Redesigning a nanobody against ferredoxin

The starting design was a 120-residue nanobody, modelled with all three CDR loops resting on a largely helical face of its target, ferredoxin. Nothing was measured here: both the structures and the effects on binding were computed predictions.

Target sequence: MNQQYQDCLEACKKCLEACNHCFDACLSEEDVKMMADCIRSDRECADACAFAITAMQSNSPHVREICGLCAEICEACADECAKHDHDHCQHCAEACRKCAEECRKMAV

Starting nanobody: EVQLVESGGGLVQPGGSLRLSCAASGFAVFAYRRAWFRQAPGKEREFVAESRYFGRTDYGASVVGRFTMSRDDSKNTVYLQMNSLRAEDTAVYYCAATYRDGGEIIPAYWGQGTLVTVSS

Residues are numbered sequentially along each chain, not by an antibody scheme. In CDR1, G26 and A28 made backbone hydrogen bonds to target R64 and A107, F27 lay against target V108, and F30 covered target G68 and L69. Binder Y32 and Y99 both leaned on target R104. Binder R33, R52, F54 and R100 met an acidic strip formed by target E72, E75 and D79. Each round altered the best design so far, called the working design, and was judged against it.

1. The first change was F27->P, at the CDR1 ring that rested on target V108. With this change introduced, binding was predicted to weaken, and it was dropped. No reliable pose emerged. Proline may have cost a hydrophobic contact while also restricting the loop's backbone.

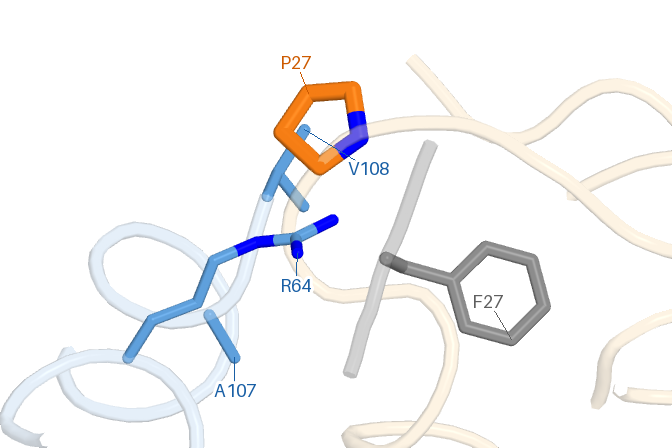
F27->P laid onto the earlier pose, with the old side chain gray, the new one orange, and target R64, A107 and V108 blue. These views use one predicted model apiece and draw its polar contacts as dashes; the discussion ignores those that don't recur across predictions.

2. A28->N replaced a CDR1 alanine that sat against target R64 and bonded, backbone to backbone, with target A107. The change greatly weakened predicted binding and was discarded. The variant could not be placed with confidence. Backbones this close probably left little room for a larger, polar side chain.

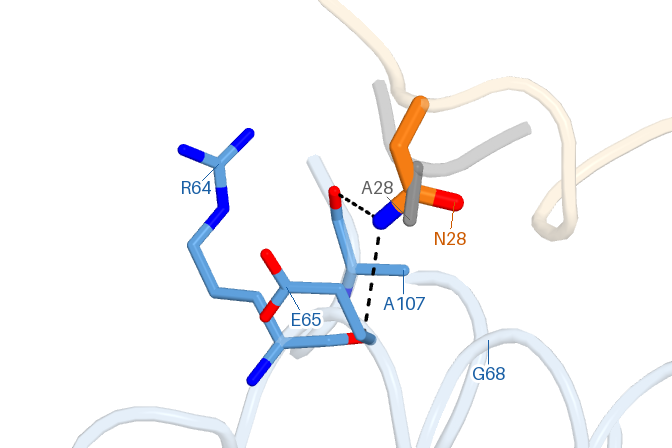
A28->N beside target R64, E65, G68 and A107.

3. Y53->S altered a CDR2 tyrosine that had no lasting contact with the target. The mutant was expected to bind more avidly than the working design, and took its place. S53 hydrogen-bonded to target E72 through both backbone and side chain, suggesting that a small hydroxyl residue could approach the carboxylate where tyrosine could not. Meanwhile, binder G26 lost its bond to target R64, binder F30 left target G68, and binder R52 lost its salt bridge to target E72.

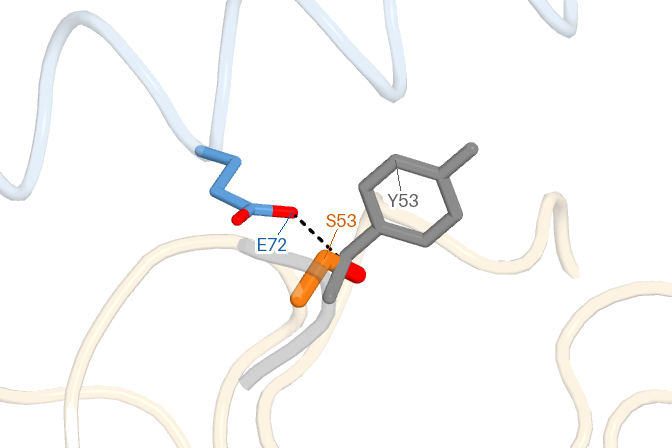
Y53->S beside target E72.

4. F27->Y added a hydroxyl to the CDR1 ring lying on target V108. The binder bearing it was modelled to engage far less tightly than the working design, so F27 stayed. No dependable pose showed why, though the hydroxyl may have been crowded or buried without a partner.

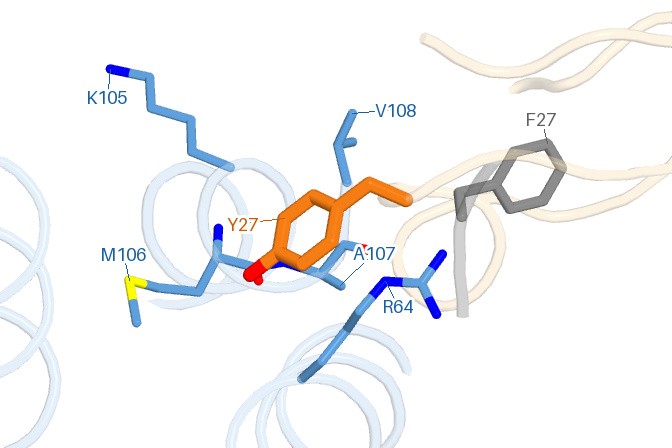
F27->Y laid onto the earlier pose, near target R64 and K105 through V108.

5. F30->H and R33->G came together in CDR1. F30 had been touching target L69 and E72, while R33 formed salt bridges with target E75 and D79. Given both changes, the variant was expected to surpass the working design, and both were kept. H30 retained the L69 contact and hydrogen-bonded to E72, as suits a polar ring at the border of hydrophobic and acidic surface. G33 made no stable contact, but binder R52 now paired with target E75, and binder D101 with target R97. Removing one arginine may have let another take over, although neither change was tested alone.

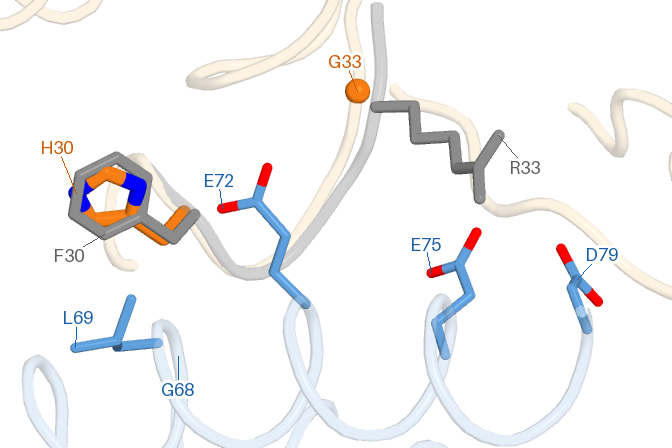
F30->H and R33->G with target G68, L69, E72, E75 and D79.

6. This round combined G26->S, A28->S, R52->Y and Y99->I across the three loops. G26 had only grazed the target, A28 met target R64 and A107, R52 paired with target E75, and Y99 leaned on target R104. With these introduced, binding was predicted to weaken sharply, and none was kept. The pose was uncertain. Losing a salt bridge and an aromatic contact, or crowding position 28, could each have contributed.

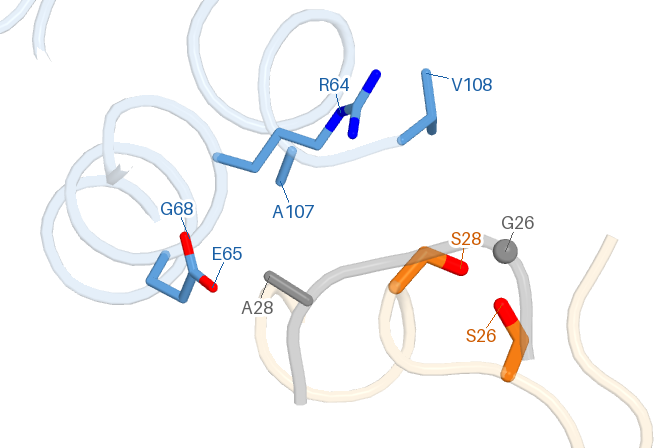
A28->S and G26->S near target R64, E65, G68, A107 and V108.

7. G26->R and A31->Q enlarged two small CDR1 residues. G26 had skimmed target R64, A107 and V108, and A31 had skimmed target G68, R104 and A107. The pair greatly weakened computed binding and was set aside. No trustworthy pose resulted. Glutamine may have been too long for the space, or arginine may have been repelled by target R64.

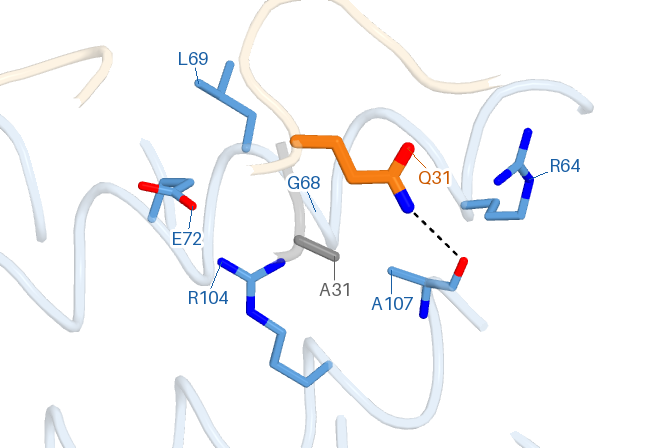
A31->Q among target R64, G68, L69, E72, R104 and A107.

8. P107->V changed a CDR3 proline that made no consistent target contact. The mutant was predicted to bind about as well as the working design, which was retained. Valine likewise stayed off the target, which probably explained the indifference.

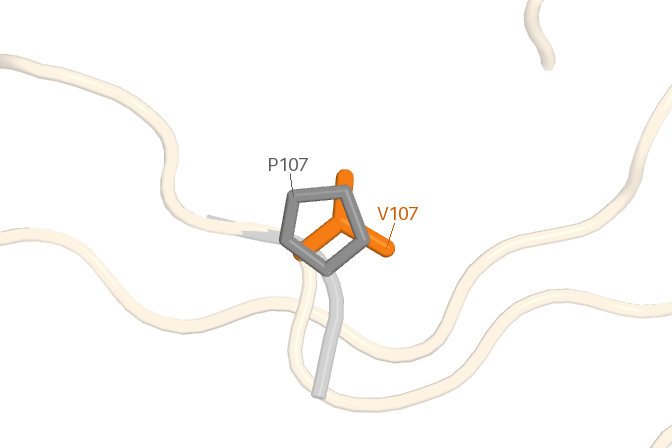
P107->V, with no target residue near enough to be drawn.

9. A31->N, Y32->R, S53->N and D101->W spanned all three loops. A31 had touched the target lightly, Y32 lay on target R104, S53 by now only brushed target E72, and D101 paired with target R97. The binder bearing these changes was modelled to engage far less tightly than the working design and was rejected. It had no well-defined pose. Plausible causes included a positive charge facing target R104 and the loss of the salt bridge to target R97.

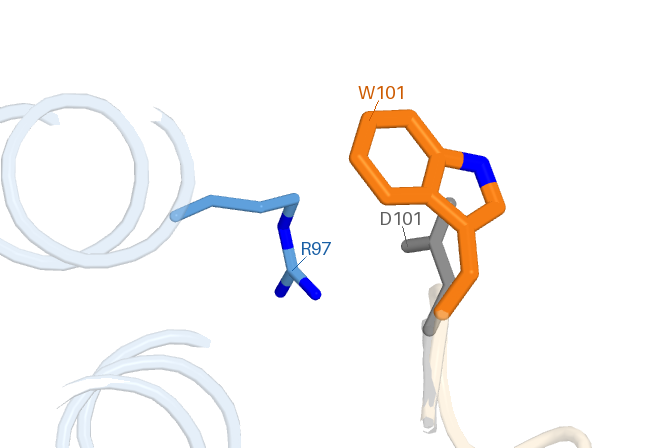
D101->W laid onto the earlier pose, beside target R97.

10. Y109->H replaced a CDR3 tyrosine that just reached target V108. Given this change, the variant was expected to roughly equal the working design, and it was not adopted. H109 made no lasting contact, while binder H30 gained one with target G68. Position 109 seemed peripheral.

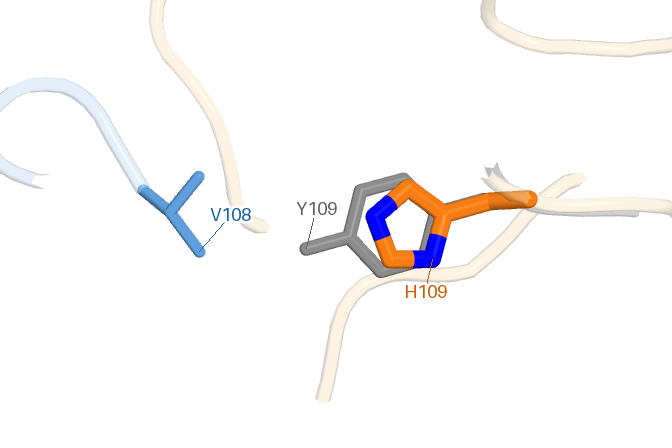
Y109->H near target V108.

11. Y32->F in CDR1 accompanied T98->S, G102->R and P107->V in CDR3. Y32 had rested on target R104, G102 had grazed target D79 and R97, and the other two lacked stable contacts. With all four introduced, binding was predicted to improve, and the variant became the working design. F32 lay against both target R104 and V108, perhaps because a ring without a hydroxyl better suited the valine. R102 lay along target R97 despite their like charges, while binder S98 and V107 stayed off the target. The contacts pointed to positions 32 and 102, but the gain could be assigned only to the set.

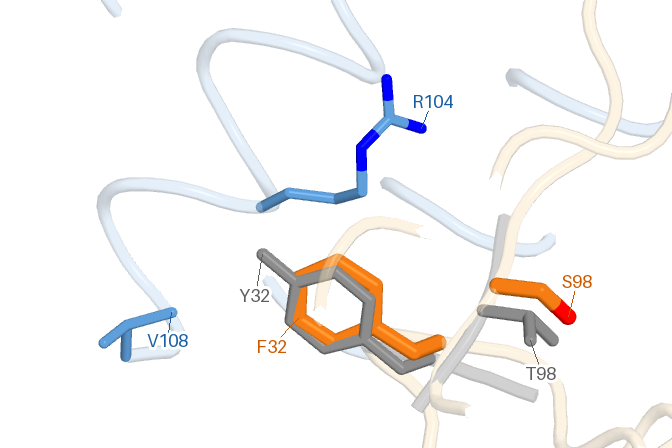
Y32->F and T98->S with target R104 and V108.

12. The next round made F27->T, A28->G, F32->W and D101->K. In CDR1, F27 had contacted target V108, A28 target R64 and A107, and F32 target R104 and V108. In CDR3, D101 paired with target R97. Together the changes greatly weakened predicted binding and were discarded. No reliable pose was found. Reshaping three CDR1 contacts may have spoiled their fit, and lysine would have turned an attraction to target R97 into a repulsion.

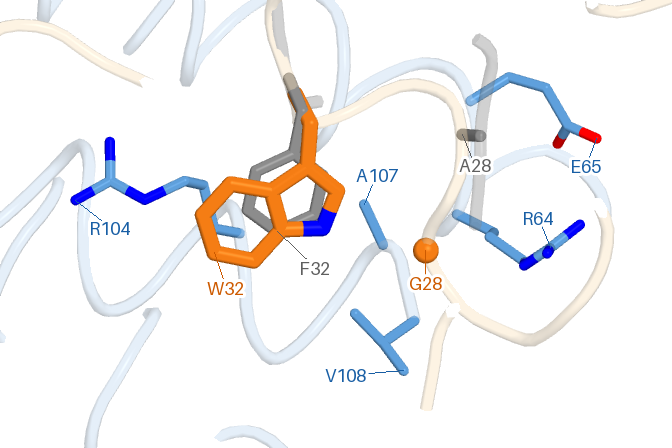
A28->G and F32->W laid onto the earlier pose, near target R64, E65, R104, A107 and V108.

13. F54->H altered a CDR2 residue that covered target L69 and E72 and made a backbone hydrogen bond to the latter. The mutant was expected to bind much as the working design did, so F54 remained. H54 kept the backbone bond but lost the packing, and binder S53 lost its own backbone bond to target E72. The contacts did not explain why these losses cost so little.

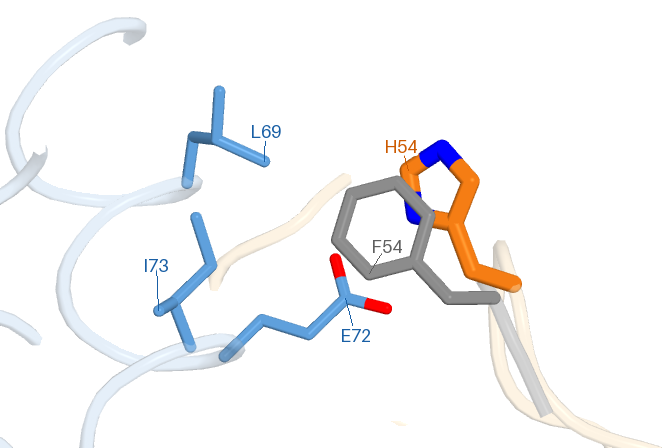
F54->H beside target L69, E72 and I73.

14. H30->L, R52->K, S53->D and Y99->P were made together. H30 had touched target L69 and, like S53, hydrogen-bonded to target E72. R52 paired with target E75, and Y99 rested on target R104. The binder bearing them was computed to engage far less tightly than the working design and was dropped. Its placement was uncertain. Leucine could not replace histidine's hydrogen bond, aspartate probably repelled target E72, and proline may have distorted CDR3.

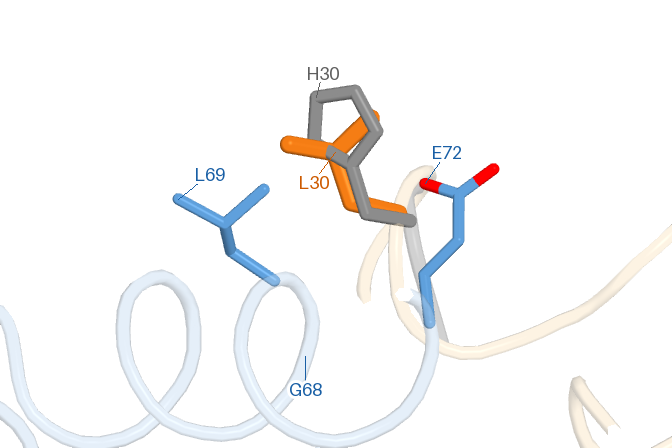
H30->L laid onto the earlier pose, near target G68, L69 and E72.

15. F32->Y and R102->G restored two starting residues, where F32 had contacted target R104 and V108, and R102 had lain along target R97. Given these reversions, the variant was expected to fall short of the working design, which stood. Y32 held R104 but lost V108, and G102 only skimmed target D79 and R97. At least one of binder F32 and R102 therefore appeared to help, probably through added packing.

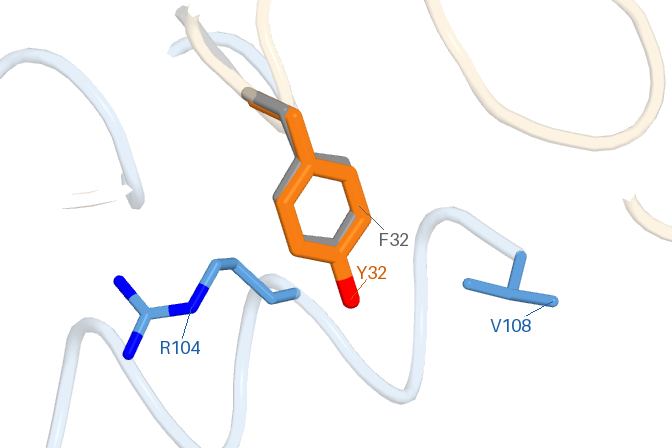
F32->Y beside target R104 and V108.

16. S53->T and R102->P replaced the CDR2 serine bonded to target E72 and the CDR3 arginine beside target R97. With both introduced, binding was predicted to stay about the same, and neither was kept. T53 preserved the hydrogen bonds, and P102 nestled against target A78, A82 and R97. Binder H30 gained contact with target G68, while binder D101 lost its salt bridge to target R97. This suggested that filling space at position 102 mattered more than carrying a charge.

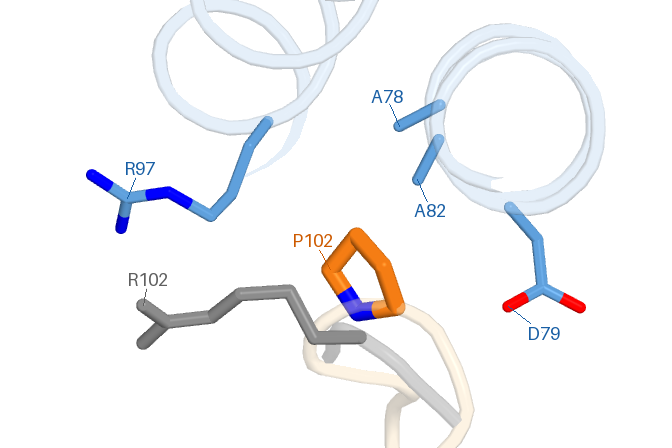
R102->P among target A78, D79, A82 and R97.

The best design overall was the one from round 11, carrying F30->H, Y32->F, R33->G, Y53->S, T98->S, G102->R and P107->V. It was predicted to bind far better than the starting design, and its interface was modelled with confidence.

Final nanobody: EVQLVESGGGLVQPGGSLRLSCAASGFAVHAFGRAWFRQAPGKEREFVAESRSFGRTDYGASVVGRFTMSRDDSKNTVYLQMNSLRAEDTAVYYCAASYRDRGEIIVAYWGQGTLVTVSS

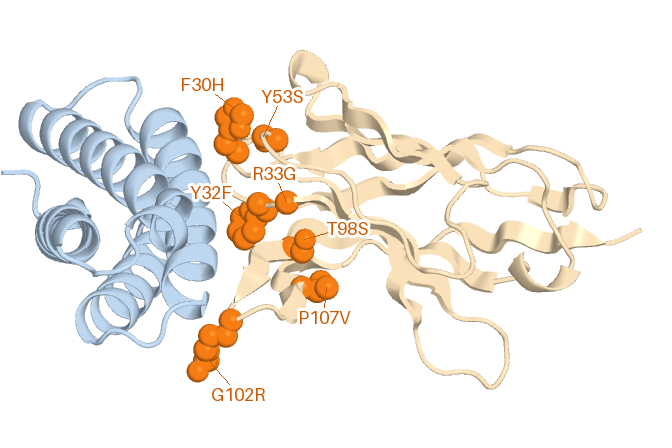
The final complex, with the target pale blue, the binder pale orange, and side chains that differ from the start as orange spheres.

The predictions favored a closely fitted CDR1 against the target's C-terminal end. That meant phenylalanine at binder position 27 on target V108, and alanine at 28, where the backbone met target A107. Aromatic residues at binder 32 and 99 covered target R104, with phenylalanine at 32 also reaching target V108.

Around target E72, they favored compact hydrogen-bond donors: histidine at binder 30 and serine, or apparently threonine, at 53, with either phenylalanine or histidine at 54. Complementary charges completed the best interface, with binder R52 on target E75, supported by the backbone of binder R100, and binder D101 on target R97. Beside that pair, either arginine or proline at binder 102 supplied packing, whereas binder 107 and 109 seemed to matter little.

The predictions argued most directly against proline or tyrosine at binder 27 and asparagine at 28. Less certainly, since those changes came in groups, they also disfavored enlarging binder 26 or 31, placing an acid beside target E72, and putting a positive charge at binder 32 or 101.